Engineer: The target is an archaeal thioredoxin, a small redox protein. The site covers its active-site cysteine motif and the neighbouring loops, and the binder is a nanobody, numbered sequentially rather than by an antibody scheme.

Target: MSLELIDFSATWCGPCRMQKPIIEELKTKYAKVNFRIVDIDESPDMARTYNIHAVPTLVVLKDGKEVSRFVGVSSKEKLETEIGKYL

Starting nanobody: QLQLVESGGGLVQAGGSMRLSCAASGTIINYLHGWHRQAPGKQRELVARIHSTEIYYDDSVKGRFTISRDNTKNTVYLQMNSLKVEDTAVYYCAALRVDPDWLPISLDLYWGQGTQVTVSS

Here is the predicted structure of the unmutated complex.
Amino acid sequence: MSLELIDFSATWCGPCRMQKPIIEELKTKYAKVNFRIVDIDESPDMARTYNIHAVPTLVVLKDGKEVSRFVGVSSKEKLETEIGKYL
Amino acid sequence: QLQLVESGGGLVQAGGSMRLSCAASGTIINYLHGWHRQAPGKQRELVARIHSTEIYYDDSVKGRFTISRDNTKNTVYLQMNSLKVEDTAVYYCAALRVDPDWLPISLDLYWGQGTQVTVSS
């Protein structure tokens, strides 16, 4: 059983730089959740697989299956509420 | 809405050179620009991309093609040297708006109409 949150990002993306510290903080708080930041230019196959149409986009996976996504900068509280559904 | 117009295509002999131009309807500073190409029966593929000082080239054109831009003329260029028959395609200029704001950056591209490049042996 696994819970994963993927933050799809890019180096030229200003809003993505705002999202990153939120993800890093959540990593320190929720050891059971696998948080990843994926650069769409470095991993285009992943971006294609998840049909990423904007950055930042956060995809939540439960046991490898997408259960939700968020388009745009998402607050710590919003993400905590979502991941809490599956903890 | 940004509009892009390509020019400079045509017929050229293998080993020759050609420069494509992409004139934008407004400032290009807030955009990531690319050249894509589509050969007959193939999918459109990224050839080169420029954003600020960051430049990407597909391996098939590296060392032969050079992307550049002139912000004062709102124009992006593709200098193509040592052309091969395999470079024959319709070449499309593309742009992605990347200026900072609090909204997500859409990955939808603005496209030009394309310009034909034909390399004969």
């Amino acid at each position: 059983m696994s819970l994963e949150l993927i933050d799809f990002s890019a180096t030229w993306c200003g809003p993505c730089r705002m999202q990153k510290p939120i993800i890093e903080e959540l990593k320190t708080k929720y050891a059971k959740v696998n948080f990843r930041i994926v650069d769409i230019d470095e991993s285009p196959d992943m971006a294609r697989t998840y049909n990423i149409h904007a950055v930042p986009t956060l995809v939540v996976l439960k046991d490898g299956k997408e259960v939700s996504r968020f388009v745009g900068v998402s607050s710590k509280e919003k993400l905590e509420t979502e991941i809490g559904k599956y903890l | 809405q940004l509009q892009l117009v390509e020019s400079g295509g045509g017929l050229v002999q293998a080993g020759g050179s050609m420069r494509l131009s992409c004139a934008a309807s407004g400032t290009i500073i807030n955009y990531l620009h690319g050249w894509h190409r589509q050969a007959p029966g193939k999918q459109r593929e990224l050839v080169a991309r420029i954003h600020s000082t960051e430049i990407y080239y597909d391996d098939s054109v590296k060392g032969r093609f050079t992307i550049s831009r002139d912000n004062t003329k709102n124009t992006v260029y593709l200098q193509m040297n040592s052309l091969k028959v395999e470079d024959t395609a319709v070449y499309y200029c593309a742009a992605l708006r990347v200026d900072p704001d609090w909204l997500p950056i859409s990955l939808d591209l603005y496209w030009g109409q394309g310009t034909q490049v034909t390399v004969s042996s």

Analyst: Every structure and outcome here comes from computation, with no measured affinity behind it. In the starting model, nanobody residues from all three CDR loops gather around target Trp12, while CDR3 makes backbone hydrogen bonds with target His53 and Val55.

Engineer: The first nanobody mutant changes Arg49 to Ser and His51 to Tyr in CDR2. Arg49 forms a salt bridge with target Asp41, and His51 rests against target Trp12. Should it go into affinity maturation?

Analyst: No, it is predicted to undermine binding severely. No reliable pose emerges. Losing the salt bridge may contribute, but the two mutations cannot be separated.

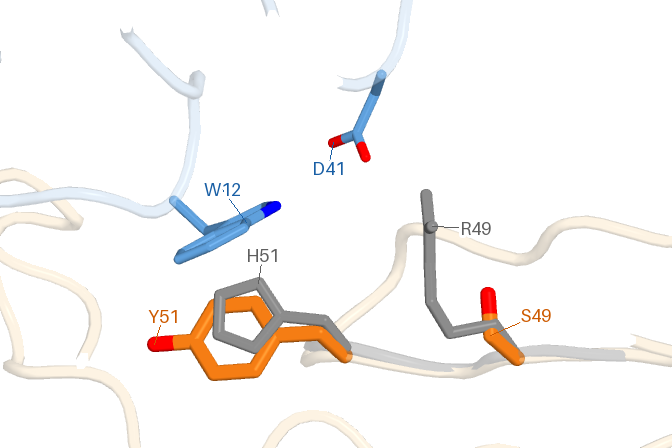
Arg49 to Ser and His51 to Tyr, overlaid on the earlier pose near target Trp12 and Asp41, with old side chains gray, new ones orange and target residues blue. Each close-up shows one of several predicted models, with close polar atoms joined by dashes; the text goes by what most predictions agree on, which may be fewer bonds.

Engineer: Take His51 to Leu with Pro104 to Ala. The histidine touches target Trp12, and the CDR3 proline meets target Val71 and Gly72. Is tighter binding predicted?

Analyst: Yes, tighter, and this becomes the working design. Both new side chains only graze the target, but nanobody Glu54 gains a salt bridge to target Arg17, Leu103 a backbone hydrogen bond to target Val73, and Arg49 contact with target Trp12. Nanobody Val98 and Trp102 lose packing. The loops may be settling into a better overall fit.

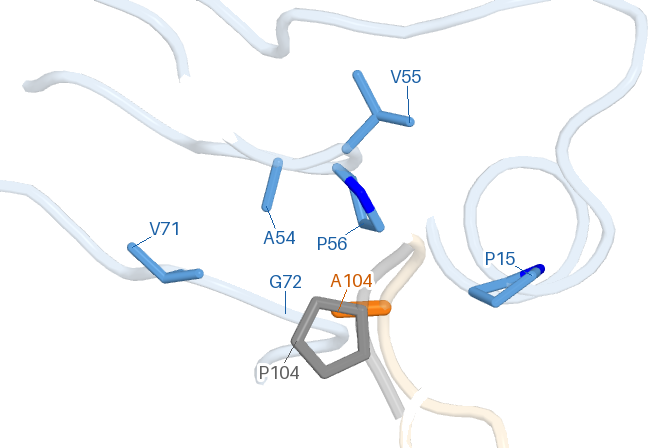
Pro104 to Ala beside target Pro15, Val55, Val71 and Gly72.

Engineer: In CDR3, Ile105 contacts target Trp12, Cys13 and Pro15, while Leu107 nestles among target Trp12, Ile40 and Ile52 through Val55. How do Ile105 to Gln and Leu107 to Ile alter the interaction?

Analyst: The predicted interaction is greatly diminished, with no dependable pose. A polar amide and a differently branched side chain probably suit this hydrophobic surface poorly.

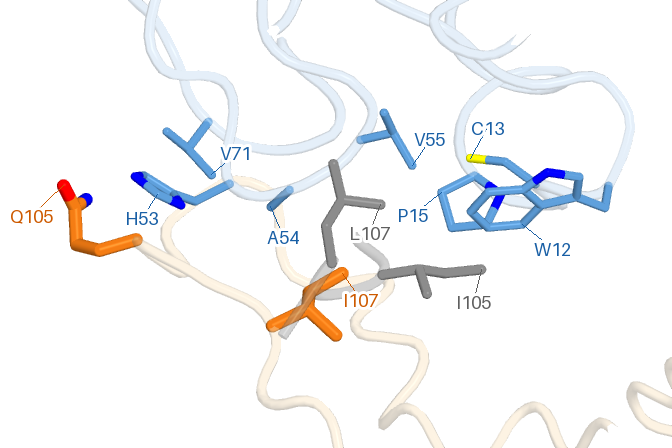
Ile105 to Gln and Leu107 to Ile, overlaid on the earlier pose near target Trp12, Pro15 and Val55.

Engineer: Leu32 in CDR1 leans on target Trp12, and Trp102 in CDR3 brushes target Pro15 and Met18. Should Leu32 to Asp and Trp102 to Thr go forward?

Analyst: Yes, they boost predicted binding and join the working design. Asp32 hardly reaches target Trp12, while Thr102 takes over the bond to target Val73 from Leu103. Nanobody Leu46, Leu51 and Tyr56 gain packing against target Trp12, Pro15 and Thr11, respectively. Shedding a bulky, little-used ring may let the nanobody sit closer, though neither mutation is tested alone.

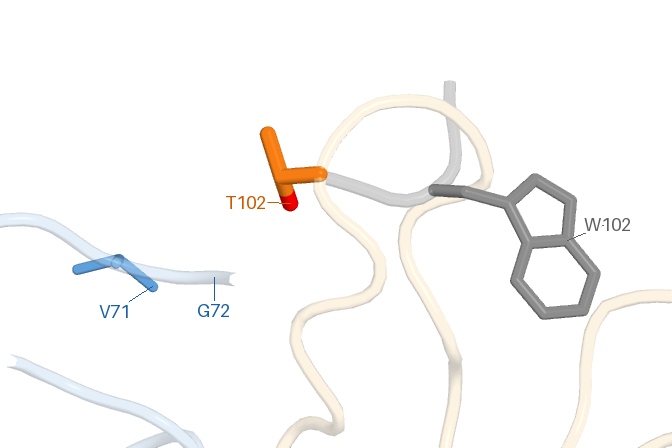
Trp102 to Thr near target Val71 and Gly72, with the old binder overlaid on the new pose.

Engineer: Consider Thr102 to Ile with Ser106 to Gln. Thr102 bonds to target Val73, and Ser106 skims target His53 and Ala54. Is this mutant expected to bind more tightly?

Analyst: No, far less tightly. Ile102 keeps the bond and meets target Val71, which nanobody Ala104 stops contacting. Gln106 stays peripheral. These small shifts do not explain so large a drop.

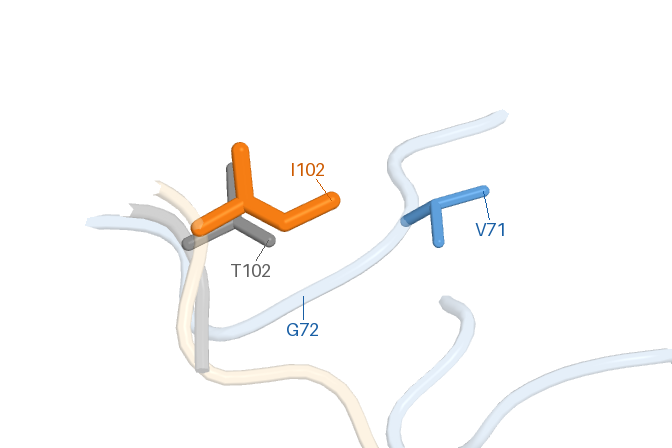
Thr102 to Ile beside target Val71 and Gly72.

Engineer: Leu103 covers target Pro15, Met18 and Val73, and Ile105 lies against target Trp12, Cys13 and Pro15. What do Leu103 to Ile and Ile105 to Leu do?

Analyst: They sharply diminish the modelled interaction. Leu105 keeps the same partners and its backbone bond to target Val55, but Ile103 loses target Met18. Since the residues are isomers, shape seems to matter beyond hydrophobicity.

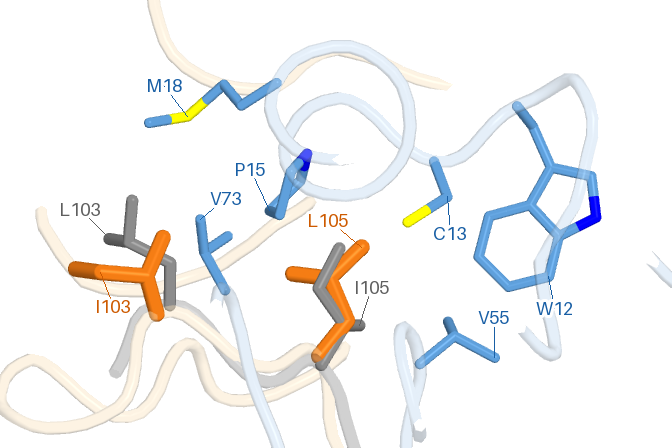
Leu103 to Ile and Ile105 to Leu among target Trp12, Pro15, Met18 and Val73.

Engineer: Leu51 touches target Pro15, and Thr102 bonds to target Val73. Do Leu51 to Gln and Thr102 to Arg belong in the maturation round?

Analyst: No, predicted binding suffers badly. Gln51 hydrogen-bonds to the backbone of target Trp12, and Arg102 keeps its bond while reaching target Val71. However, nanobody Leu46, Tyr56 and Ala104 each lose packing, which the added hydrogen bonds apparently cannot repay.

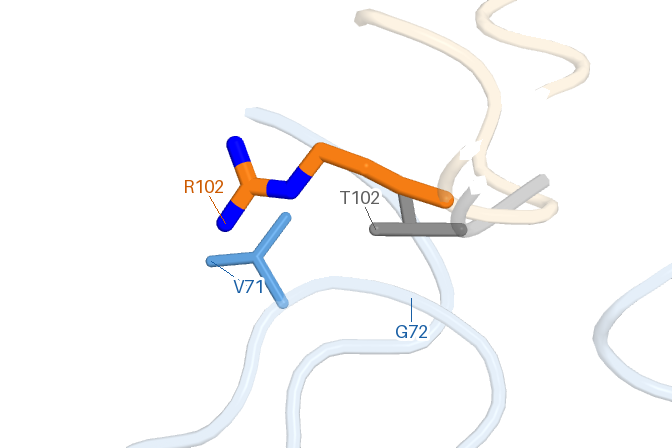
Thr102 to Arg beside target Val71 and Gly72.

Engineer: Arg49 lies against target Trp12, and Leu103 spans target Pro15, Met18 and Val73. With Arg49 to Phe and Leu103 to Phe, is computed binding tighter?

Analyst: No, it is weaker. Phe49 has no lasting contact, and Phe103 retains only target Pro15. The salt bridge to target Arg17 passes from nanobody Glu54 to Asp58. The rigid rings may fit less well than the flexible chains they replace.

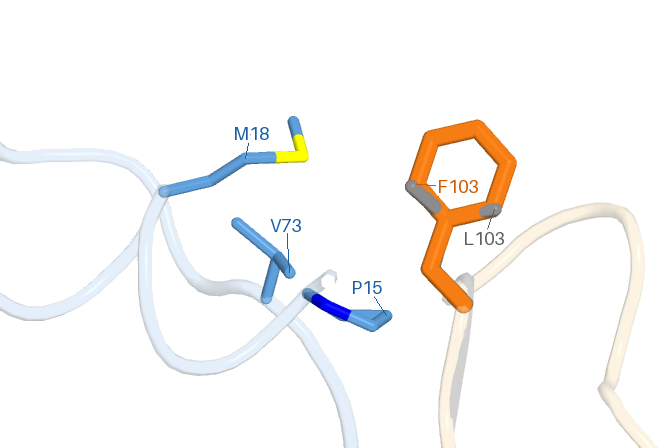
Leu103 to Phe near target Pro15, Met18 and Val73.

Engineer: How about Arg49 to Ser with Leu51 to Asp, replacing residues that touch target Trp12 and Pro15, respectively?

Analyst: The predicted interaction is much diminished. Ser49 makes no stable contact, Asp51 just brushes target Gly14, and nanobody Leu46 and Tyr56 lose their packing. Short polar side chains probably cannot cover this largely nonpolar patch.

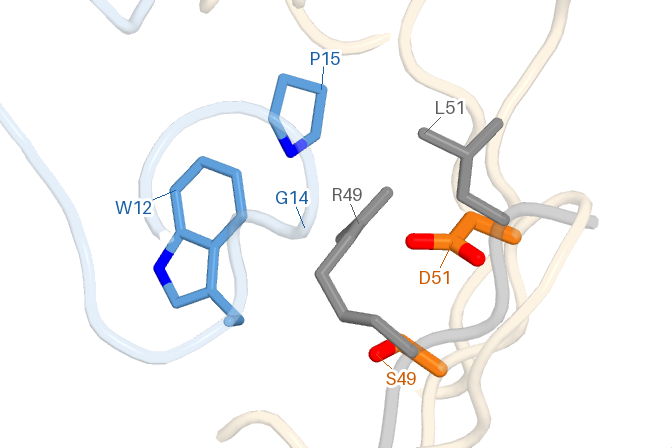
Arg49 to Ser and Leu51 to Asp near target Trp12, Gly14 and Pro15.

Engineer: Should Arg49 to Trp and Ala104 to Phe advance? At present, the arginine meets target Trp12 and the alanine meets target Val71.

Analyst: No, they are expected to weaken binding greatly. The mutant has no convincing placement, so crowding by one or both large rings is only a guess.

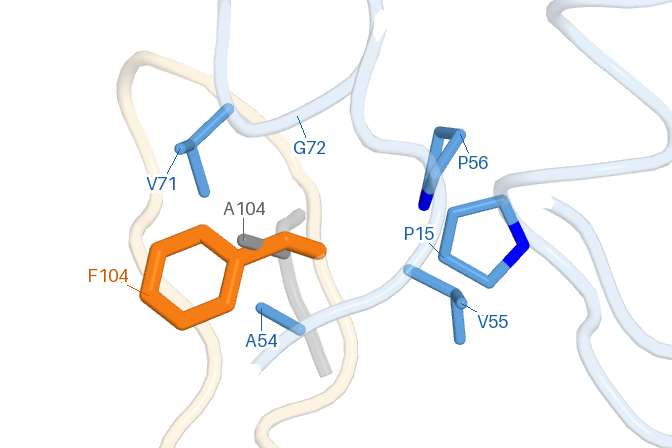
Ala104 to Phe among target Pro15, Val55, Pro56 and Val71.

Engineer: Ile55 in the nanobody's CDR2 has no consistent target contact. Does Ile55 to Thr tighten predicted binding?

Analyst: No, it is about as tight, so the working design keeps isoleucine. Thr55 only grazes target Arg17, suggesting a position at the margin of the interface.

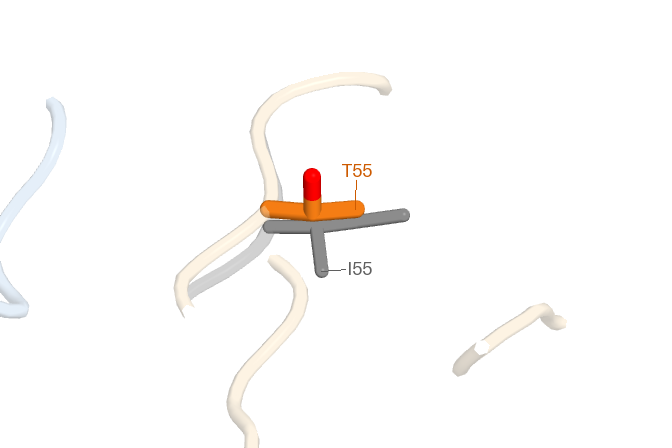
Ile55 to Thr, with no target residue close enough to draw.

Engineer: Ala104 contacts target Val71, and Ser106 lightly touches target His53 and Ala54. What is the effect of Ala104 to Asp with Ser106 to Ile?

Analyst: The computed interaction is far weaker, and the pose is uncertain. A charge beside nonpolar target residues could be costly, although the isoleucine may also disturb the loop.

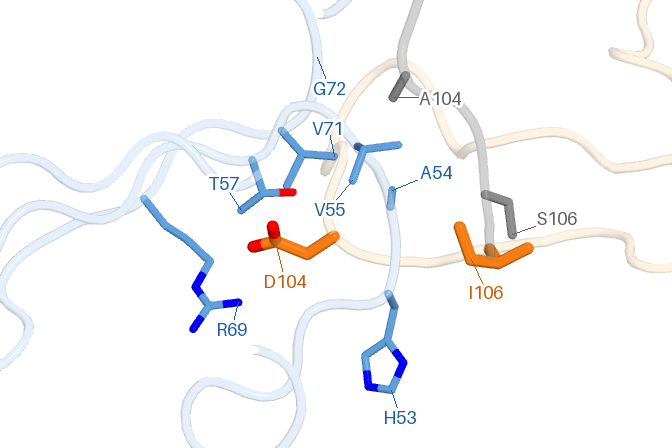
Ala104 to Asp and Ser106 to Ile, overlaid on the earlier pose near target His53, Ala54 and Val71.

Engineer: Leu107 sits among target Trp12, Ile40, Ile52 and Ala54, with a backbone bond to target His53. Is Leu107 to Asp worth taking forward?

Analyst: No, this mutation alone severely undermines predicted binding. No trustworthy pose remains, probably because a carboxylate gives up its water in this hydrophobic pocket for little return.

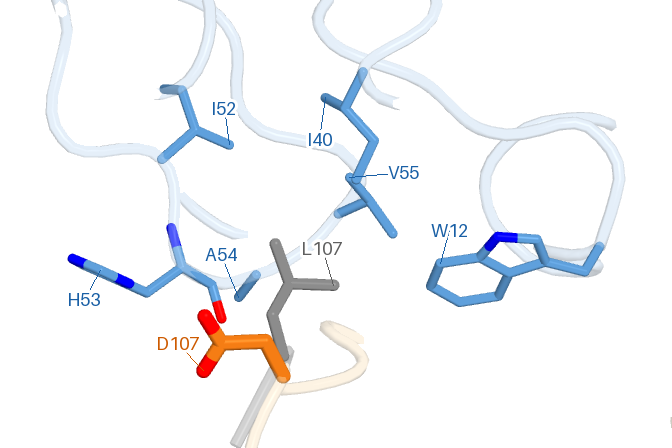
Leu107 to Asp among target Trp12, Ile40, Ile52 and His53.

Engineer: Pair Leu107 to Asp, in that same pocket, with Leu96 to His in CDR3, where leucine touches target Trp12. Is modelled binding tighter than the working design's?

Analyst: No, far weaker. Asp107 keeps the backbone bond and adds another hydrogen bond to target His53, but loses the rest of the pocket. His96 slips away from target Trp12. Polar contact seems a poor substitute for the lost packing.

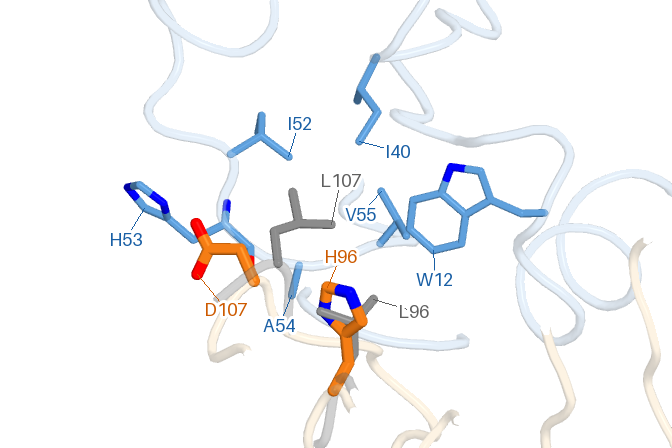
Leu96 to His and Leu107 to Asp near target Trp12, Ile40 and His53.

Engineer: His33 in CDR1 makes no persistent contact with the target. How does His33 to Met alter the interaction?

Analyst: The predicted interaction is enhanced, and Met33 enters the working design. It has no steady contact either, though nanobody Leu107 gains packing against target Val55. The benefit may be indirect, perhaps through support of the binding loops.

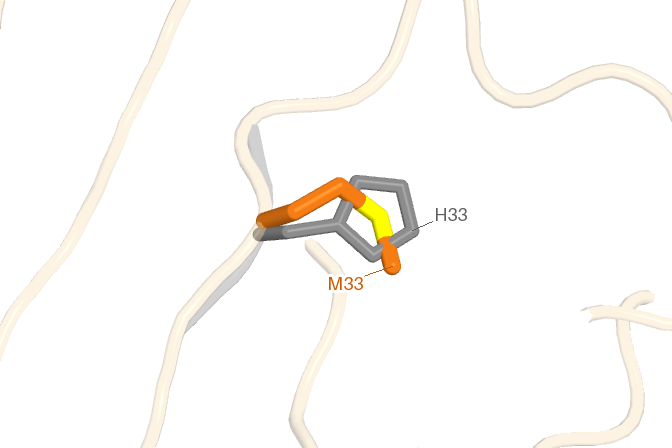
His33 to Met, with no target residue near enough to show.

Engineer: Should Thr102 to Ile and Leu103 to Phe be added? Thr102 still bonds to target Val73, and Leu103 covers target Pro15, Met18 and Val73.

Analyst: No, they reduce predicted binding. Ile102 keeps the bond and again replaces Ala104 against target Val71. Phe103 misses target Met18, and nanobody Leu51 leaves target Pro15, suggesting a poorer fit along the target's helix.

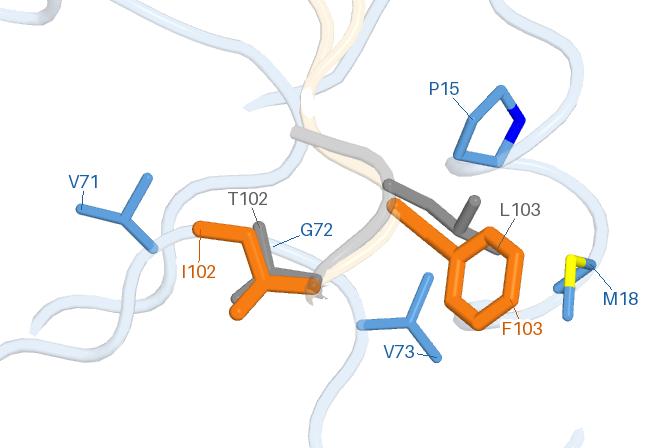
Thr102 to Ile and Leu103 to Phe near target Pro15, Met18, Val71 and Val73.

Engineer: Tyr56 in CDR2 rests on target Thr11 and Trp12, and Leu103 has those same partners, target Pro15, Met18 and Val73. Do Tyr56 to Lys and Leu103 to Arg give tighter predicted binding?

Analyst: No, much weaker. Lys56 scarcely reaches target Thr11, Arg103 loses target Val73, and nanobody Leu46, Leu51 and Glu54 shed packing. Charged chains probably cover these surfaces less well.

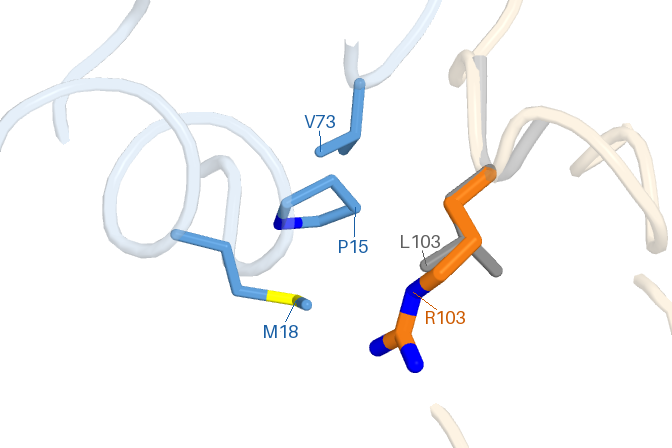
Leu103 to Arg near target Pro15, Met18 and Val73.

Engineer: Which design ranks best overall?

Analyst: The one carrying Leu32 to Asp, His33 to Met, His51 to Leu, Trp102 to Thr and Pro104 to Ala. Its predicted binding is far better than the start's, and its interface is confidently modelled.

Its sequence is: QLQLVESGGGLVQAGGSMRLSCAASGTIINYDMGWHRQAPGKQRELVARILSTEIYYDDSVKGRFTISRDNTKNTVYLQMNSLKVEDTAVYYCAALRVDPDTLAISLDLYWGQGTQVTVSS

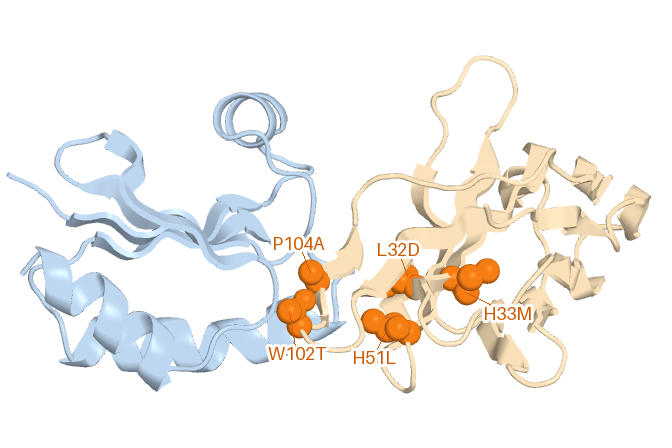
The final complex, with the target pale blue, the binder pale orange and side chains that differ from the start as orange spheres.

Engineer: What does this target want from a binder?

Analyst: The predictions favor a CDR3 that pairs backbone with backbone, joining nanobody Thr102, Ile105 and Leu107 to target Val73, Val55 and His53. Around those bonds they favor closely fitting aliphatic side chains: Leu103, a small Ala104, Ile105 and especially Leu107 in its hydrophobic pocket. Framework Leu46 joins nanobody Arg49, Tyr56 and Leu96 around target Trp12, while Leu51 covers target Pro15 and Glu54 pairs with target Arg17.

The clearest thing to avoid is aspartate at nanobody position 107. Mutants with aromatic rings at 49, 103 or 104, polar replacements at 51 or 103 through 105, or altered branching in CDR3 also fare worse in the predictions, though those lessons rest on paired mutations.